# Mutating a minibinder against a Pseudomonas DUF2513 protein

The starting design is a four-helix minibinder of 76 residues, set against a largely helical face of its target, a DUF2513 domain-containing protein from Pseudomonas. Every structure and binding outcome described here is computed, not measured.

Target sequence: MAQAEASGLTLDDLADPCEKFGVTPQALLNALSISLAECYLQGTLTYAFCDGVLNGLIDAIVDVGMSRDLPQPAFSLYQAFDQGEWRRSDDPPETDPGEKYVKPLVLQIMRKLRD

Starting design: MEEAEELFEIFEELYGKQKDPEKRKAVIFIFIVLFALLILGDEELFQEFKKKAVELAEKGASLEDIKELYEEFENN

This is the structural model for those sequences.
Amino acid sequence: MAQAEASGLTLDDLADPCEKFGVTPQALLNALSISLAECYLQGTLTYAFCDGVLNGLIDAIVDVGMSRDLPQPAFSLYQAFDQGEWRRSDDPPETDPGEKYVKPLVLQIMRKLRD
Amino acid sequence: MEEAEELFEIFEELYGKQKDPEKRKAVIFIFIVLFALLILGDEELFQEFKKKAVELAEKGASLEDIKELYEEFENN
């Protein structure tokens, strides 16, 4: 069952806090995603937490993109963490998809932000 | 951003304890509000909301419960 996608936060859920605190949903989603990714690369946050948070925010990210530009790097980071959700049949059983597939993508995304 | 690191550590633990998607959604909402308060720089609001929201989340509060807390927060 793909119930996790139906249970994520929407833009409507974020609208009141964003208005109250004077931040746009796009700025909040991007800043949070950047901070999450930085901590992930430093090793202070696990893959499971980062992936779970971004899975919970993807509906809001897409909602913003329906009326404005898709939030970046939030969307790209979601796609990067998504790559760690399954093991590849070609990989040895000890392989961590987060280390092999996610970290290089996240590093690449974060490097481009500094350009 | 020592406060951001502390925030993430707290929410990693809370998120890991909640397996119900609705309760995980509530934890993410708390995280969103607290992260917005970090950006805003309102340390008193941040600490007050954090204390009350974490207590509710540990009891398995729903998103609706957290939203009620959030709405009451302005009236105090």
């Amino acid at each position: 069952m793909a119930q996790a996608e139906a249970s994520g936060l929407t833009l409507d859920d974020l609208a009141d806090p964003c208005e109250k605190f004077g931040v746009t949903p796009q700025a909040l989603l991007n800043a949070l995603s950047i901070s999450l990714a930085e901590c992930y690369l430093q090793g202070t946050l696990t893959y499971a937490f980062c992936d779970g948070v971004l899975n919970g925010l993807i509906d809001a990210i897409v909602d913003v993109g329906m009326s404005r530009d898709l939030p970046q790097p939030a969307f790209s980071l979601y796609q990067a963490f998504d790559q760690g959700e399954w093991r590849r049949s070609d990989d040895p059983p000890e392989t961590d998809p987060g280390e092999k597939y996610v970290k290089p993508l996240v590093l690449q995304i974060m490097r481009k932000l500094r350009d | 951003m020592e406060e951001a690191e502390e925030l993430f550590e707290i929410f990693e633990e809370l998120y890991g304890k909640q397996k119900d998607p609705e309760k995980r959604k509530a934890v993410i909402f708390i995280f969103i509000v607290l992260f917005a308060l970090l950006i805003l720089g309102d340390e008193e609001l941040f600490q007050e909301f954090k204390k009350k929201a974490v207590e509710l989340a540990e009891k398995g509060a729903s998103l609706e419960d957290i939203k009620e807390l959030y709405e009451e927060f302005e009236n105090n």

Binder helix 2 runs through the middle of the site, laying hydrophobic side chains on target Leu9, Pro17, Phe21, Leu28 and Leu32. On one side, helix 1 covers target Leu45 and Phe49 and hydrogen-bonds to Thr46. On the other, helix 4 forms salt bridges with target Asp13 and Lys20.

Each mutant is built on and compared with the template, the best design so far. All mutations are in the binder.

## Ile32→Ala and Leu37→Ile

With Ile32→Ala and Leu37→Ile, both in helix 2, predicted affinity increases. Ile32 rests against target Leu57, whereas alanine only grazes target Leu14, Leu28 and Leu32. Position 37 stays on target Phe21. Binder Ile28, Phe29 and Leu45 gain hydrophobic contacts, although helix 4 loses its links to target Asp13 and Asp16. A smaller residue may let helix 2 settle better, but either mutation could be responsible. Both enter the template.

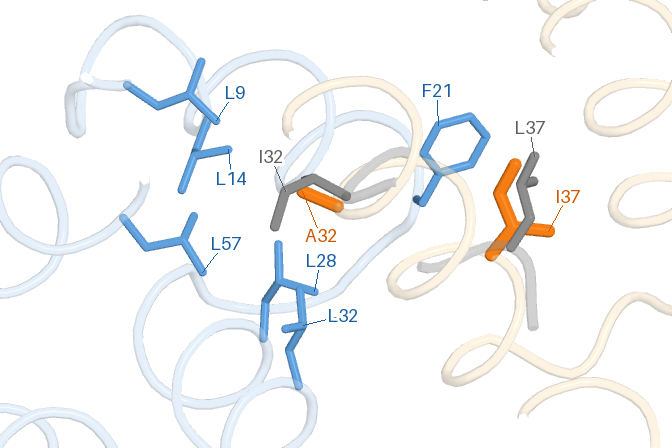
Ile32→Ala and Leu37→Ile, with old side chains in gray, new ones in orange, and target residues including Phe21, Leu32 and Leu57 in blue. Throughout, dashed lines are the polar contacts of just the one model drawn; only those that persist from model to model count as bonds in the text.

## Phe8→Gln and Ile28→Asp

Phe8→Gln with Ile28→Asp is predicted to destabilize the complex severely. In helix 1, glutamine leaves the ring's contacts with target Ser35, Leu36 and Cys39 and hydrogen-bonds to the backbone of target Thr44 and Thr46. In helix 2, aspartate keeps target Leu9 but loses Val53 and Leu57. Polar groups are costly to strip of water, which probably makes them a poor exchange on this hydrophobic surface.

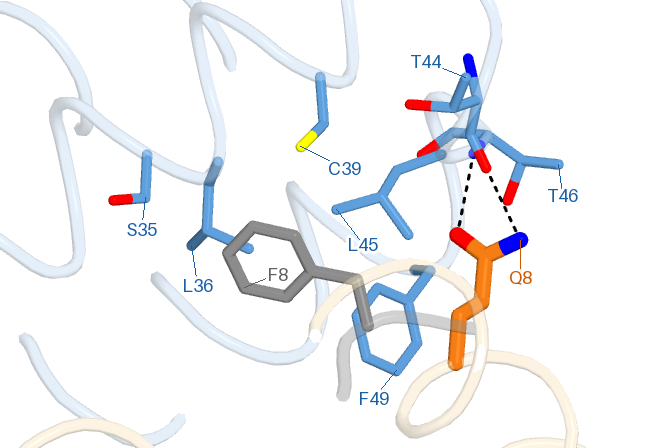
Phe8→Gln among target Ser35, Leu36, Cys39, Thr44 and Thr46.

## Glu12→Lys and Tyr15→Glu

The helix 1 mutant carrying Glu12→Lys and Tyr15→Glu is less likely to bind, by the model. Lysine still touches target Leu45, but lacks glutamate's contact with target Phe49 and its hydrogen bonds to Thr46. Glu15 reaches target Phe49 but, unlike tyrosine, not Gly52. Thinner coverage of this patch may explain the decline.

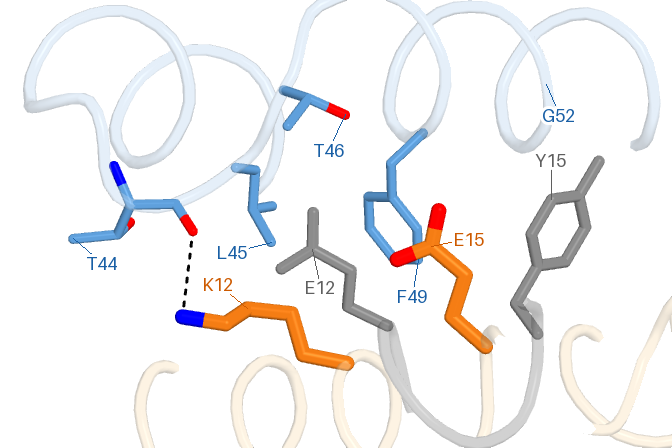
Glu12→Lys and Tyr15→Glu beside target Leu45, Thr46, Phe49 and Gly52.

## Phe11→Met and Glu74→Ala

Phe11→Met and Glu74→Ala together increase predicted affinity sharply. In helix 1, Phe11 only brushes target Phe49, while the flexible methionine settles against it, and binder Phe31 now reaches it too. In helix 4, alanine replaces a salt bridge to target Lys20 with simple packing. A closer fit around target Phe49 is a plausible cause, though the two effects are not separated. This mutant becomes the template.

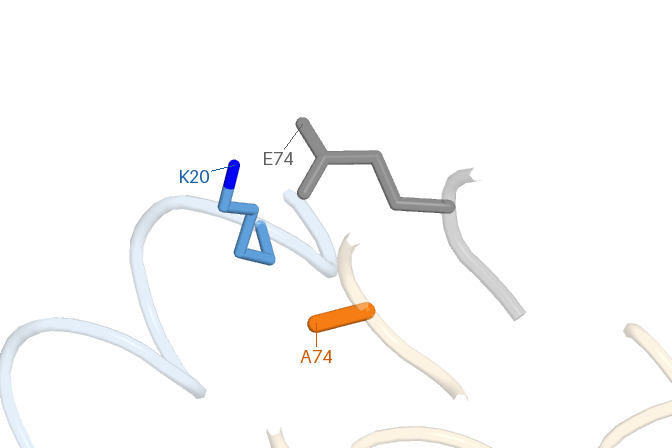
Glu74→Ala next to target Lys20.

## Ile37→Val and Ile39→Gln

When helix 2 takes Ile37→Val and Ile39→Gln, predicted affinity decreases. Valine still meets target Phe21, but glutamine finds no lasting partner where Ile39 lies on target Val23 and Leu28. Binder Ala36 and Leu45 also come away from target Phe21, suggesting that this hydrophobic cluster loosens.

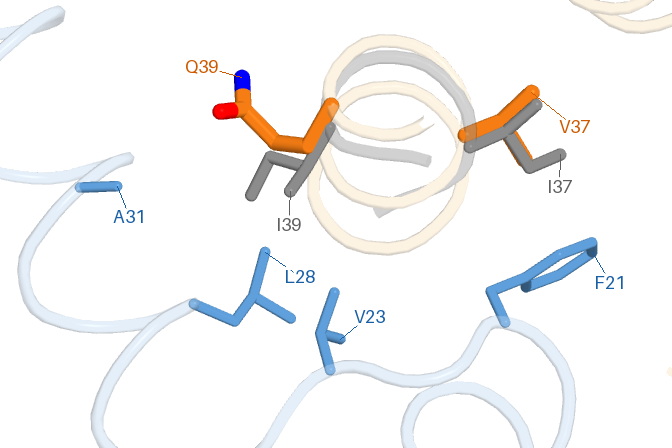
Ile37→Val and Ile39→Gln with target Phe21, Val23, Leu28 and Ala31.

## Phe35→Thr and Ile37→Leu

Combining Phe35→Thr and Ile37→Leu is predicted to destabilize the complex. From helix 2, Phe35 spans target Leu28, Ala31, Leu32 and Ser35, and the shorter threonine misses Ser35. Leu37 stays on target Phe21, while binder Ala36 loses its packing. Removing the broad ring seems the likelier cause, as the other exchange is conservative.

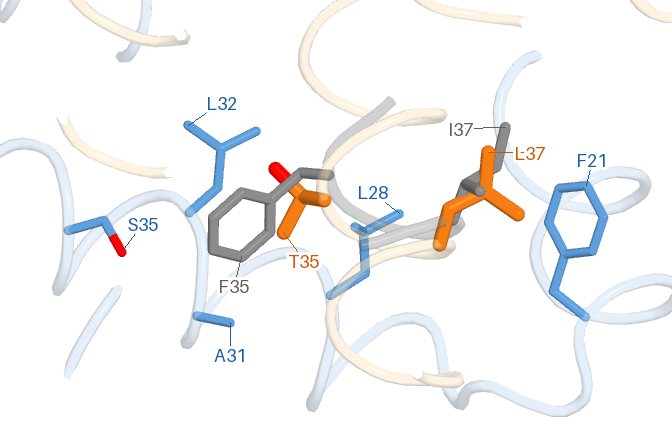
Phe35→Thr and Ile37→Leu against target Phe21, Leu28, Ala31, Leu32 and Ser35.

## Glu12→Arg and Lys67→Leu

Glu12→Arg with Lys67→Leu leaves predicted affinity about the same, and the template stands. Arginine lies along target Leu45 and Phe49 as glutamate does, but without the hydrogen bonds to Thr46. In helix 4, leucine gives up the salt bridge to target Asp13. These polar links appear dispensable, perhaps because water competes for them.

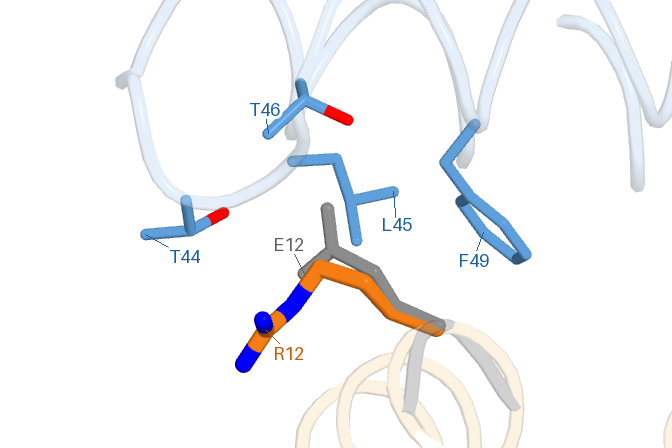
Glu12→Arg near target Thr44, Leu45, Thr46 and Phe49.

## Phe8→Tyr and Glu12→Phe

With Phe8→Tyr and Glu12→Phe, the design is far less likely to bind, by the model. Tyrosine hydrogen-bonds to target Ser35 but loses Phe8's contacts with target Leu32 and Leu36. Phe12 covers target Leu45, Thr46 and Phe49 without glutamate's hydrogen bonds. The hydroxyl may displace the ring at position 8, or two aromatics a turn apart may crowd the site.

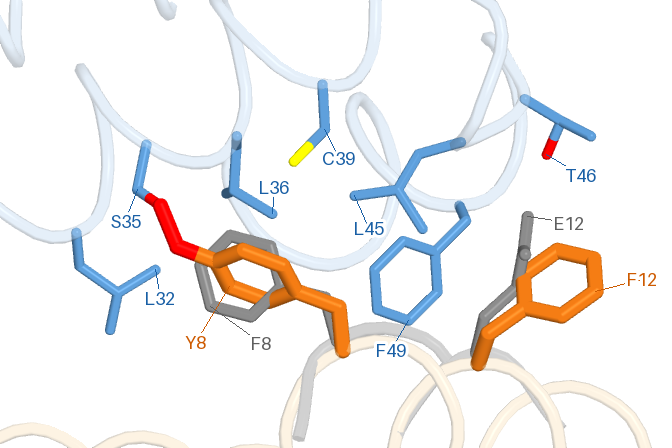
Phe8→Tyr and Glu12→Phe with target Leu32, Ser35, Leu36, Thr46 and Phe49.

## Phe8→Leu and Tyr70→Val

Predicted affinity decreases with Phe8→Leu and Tyr70→Val. Leucine retains most of the ring's partners but falls short of target Leu32. In helix 4, valine keeps target Phe21 while losing tyrosine's contact with target Pro17 and its hydrogen bonds to Asp16. Shrinking either side chain could be costly, and a new salt bridge from binder Glu71 to target Lys20 evidently does not compensate.

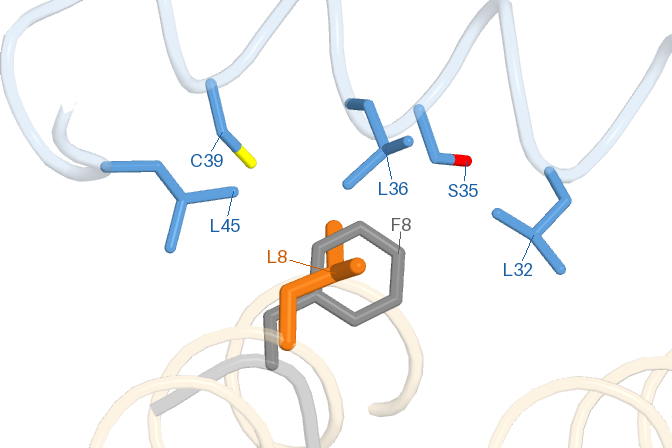
Phe8→Leu among target Leu32, Ser35, Leu36, Cys39 and Leu45.

## Phe35→Thr and Leu40→Ala

Phe35→Thr paired with Leu40→Ala is predicted to destabilize the complex. Of the ring's partners, threonine here keeps only target Leu28. Further along helix 2, alanine still touches target Phe21, but binder Tyr70 no longer does. Both mutations remove hydrophobic bulk, which probably leaves the interface underfilled.

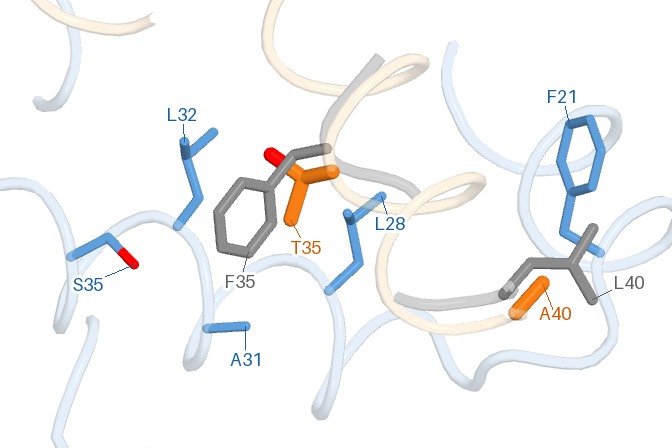
Phe35→Thr and Leu40→Ala facing target Phe21, Leu28, Ala31, Leu32 and Ser35.

## Met11→Phe and Pro21→Glu

Met11→Phe and Pro21→Glu bring a steep decrease in predicted affinity. Phenylalanine still contacts target Phe49, but the binder shifts: its Phe31 loses target Leu36 and Phe49, and its Ile28 loses target Val53. Early in helix 2, Pro21 skims target Ala6, whereas glutamate has no stable contact. Either the rigid ring or the loss of proline's backbone constraint could drive the shift.

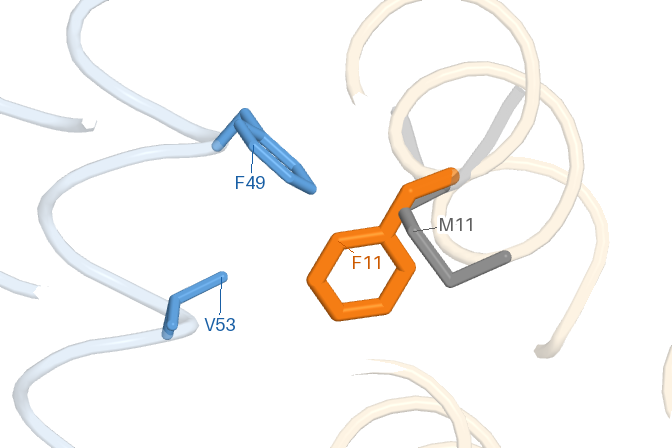
Met11→Phe beside target Phe49 and Val53.

## Phe31→Val and Asn75→Glu

The mutant with Phe31→Val and Asn75→Glu is about as likely to bind as the template, by the model, and is not kept. In helix 2, valine holds target Leu32 but not the ring's other partners, Leu36, Phe49 and Val53. Position 75, in helix 4, has no steady contact either way. Binder Phe8 now reaches target Phe49, which may offset part of the loss.

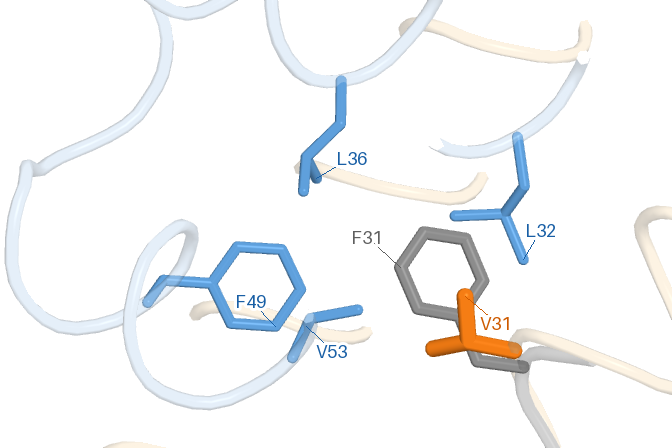
Phe31→Val with target Leu32, Leu36, Phe49 and Val53.

## Met1→Ser and Leu63→Phe

Met1→Ser together with Leu63→Phe is predicted to stabilize the complex. Neither residue at the binder's N-terminus engages the target steadily. In helix 4, Leu63 touches target Leu9, and phenylalanine extends that contact to target Asp13. The wider coverage is the more visible explanation, though a contribution from serine cannot be excluded. Both mutations join the template.

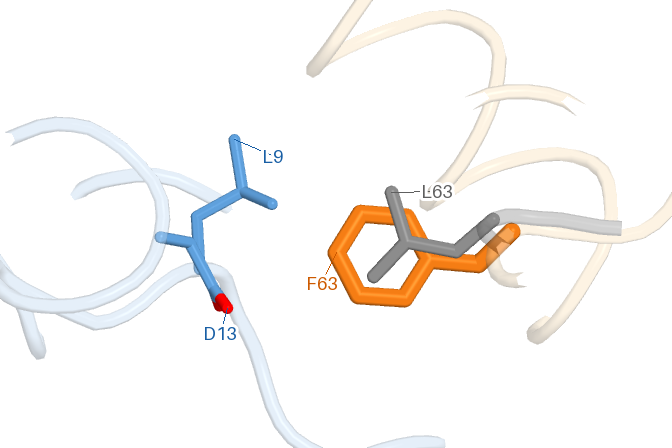
Leu63→Phe next to target Leu9 and Asp13.

## Glu5→Lys and Phe35→Thr

Glu5→Lys and Phe35→Thr make the design less likely to bind, by the model. Position 5, in helix 1, only grazes the target before and after. Threonine loses target Ala31 and Ser35, and binder Ala36 again parts from target Leu28. Thr35 has now fared worse alongside three different mutations, which points to the missing ring.

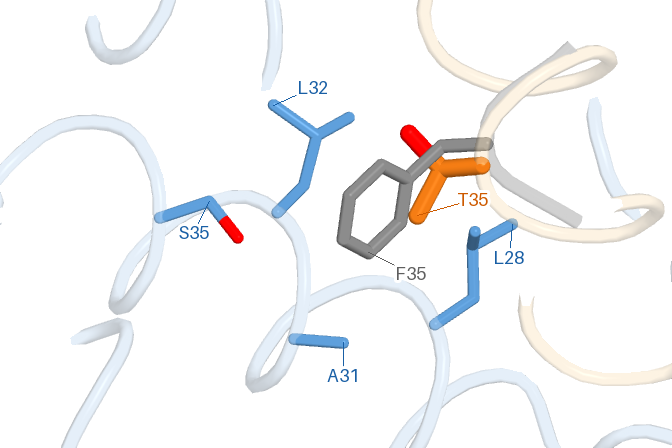
Phe35→Thr against target Leu28, Ala31, Leu32 and Ser35.

## Leu45→Ala and Ser62→Asp

Leu45→Ala with Ser62→Asp is predicted to destabilize the complex greatly. In the template, binder Leu45 reaches from helix 3 to target Phe21, while Ser62 sits in a loop without a lasting target contact. The mutant cannot be placed reliably, so its contacts offer no explanation. Leucine may support both the interface and the binder's own fold.

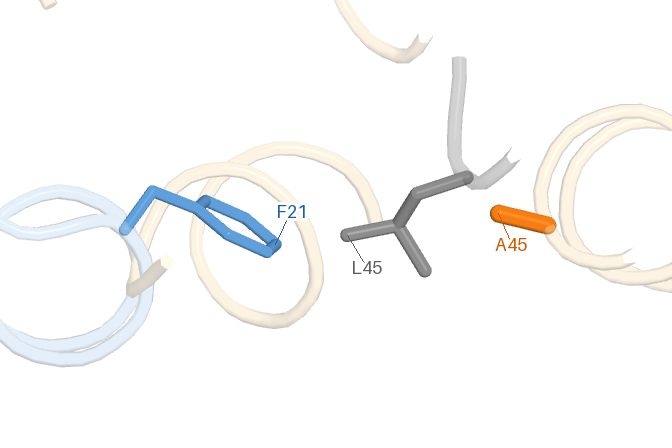
Leu45→Ala near target Phe21, with the mutant laid onto the template's pose.

## Glu12→Gln and Ile37→Val

With Glu12→Gln and Ile37→Val, predicted affinity is essentially unchanged, and the template is retained. Glutamine preserves glutamate's packing and hydrogen bonds and adds a bond to the backbone of target Thr44. Valine stays on target Phe21. Its apparent tolerance here suggests that Ile39→Gln accounts for the decline in their earlier pairing.

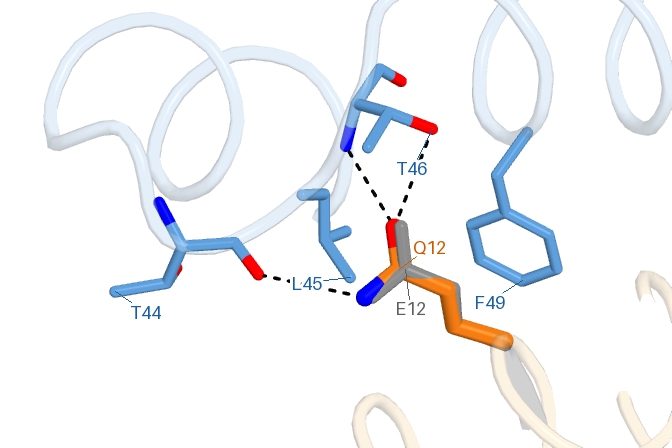
Glu12→Gln beside target Thr44, Leu45, Thr46 and Phe49.

## The final design and what the target wants

The best design carries Met1→Ser, Phe11→Met, Ile32→Ala, Leu37→Ile, Leu63→Phe and Glu74→Ala. Its predicted affinity is far above that of the starting design, and its interface is modelled with confidence.

Final design: SEEAEELFEIMEELYGKQKDPEKRKAVIFIFAVLFAILILGDEELFQEFKKKAVELAEKGASFEDIKELYEEFANN

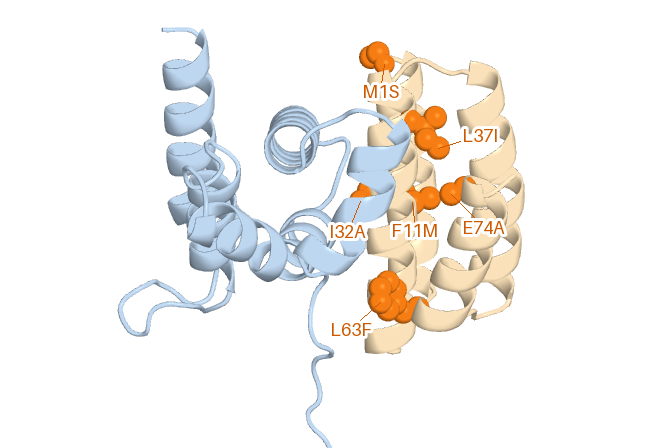
The final complex, with the target in pale blue, the binder in pale orange and side chains that differ from the start as orange spheres.

The predictions favor a closely fitted hydrophobic face. They point to phenylalanine at binder positions 8 and 35, along the target helix bearing Leu32 and Ser35, and to nonpolar residues at 28 and 39. Target Phe21 is best surrounded by binder Ala36, Ile37, Leu40, Leu45 and Tyr70. Bulk is not always preferred: flexible Met11 and small Ala32 and Ala74 belong to improved designs, as does the larger Phe63, though each arrives with a second mutation.

Polar links seem to matter less. Binder position 12 accepts glutamate, glutamine or arginine, all lying along target Leu45 and Phe49, and the helix 4 salt bridges appear expendable. The predictions argue against putting polar side chains at binder positions 8, 28, 35 or 39, and against cutting back the hydrophobic cluster around target Phe21.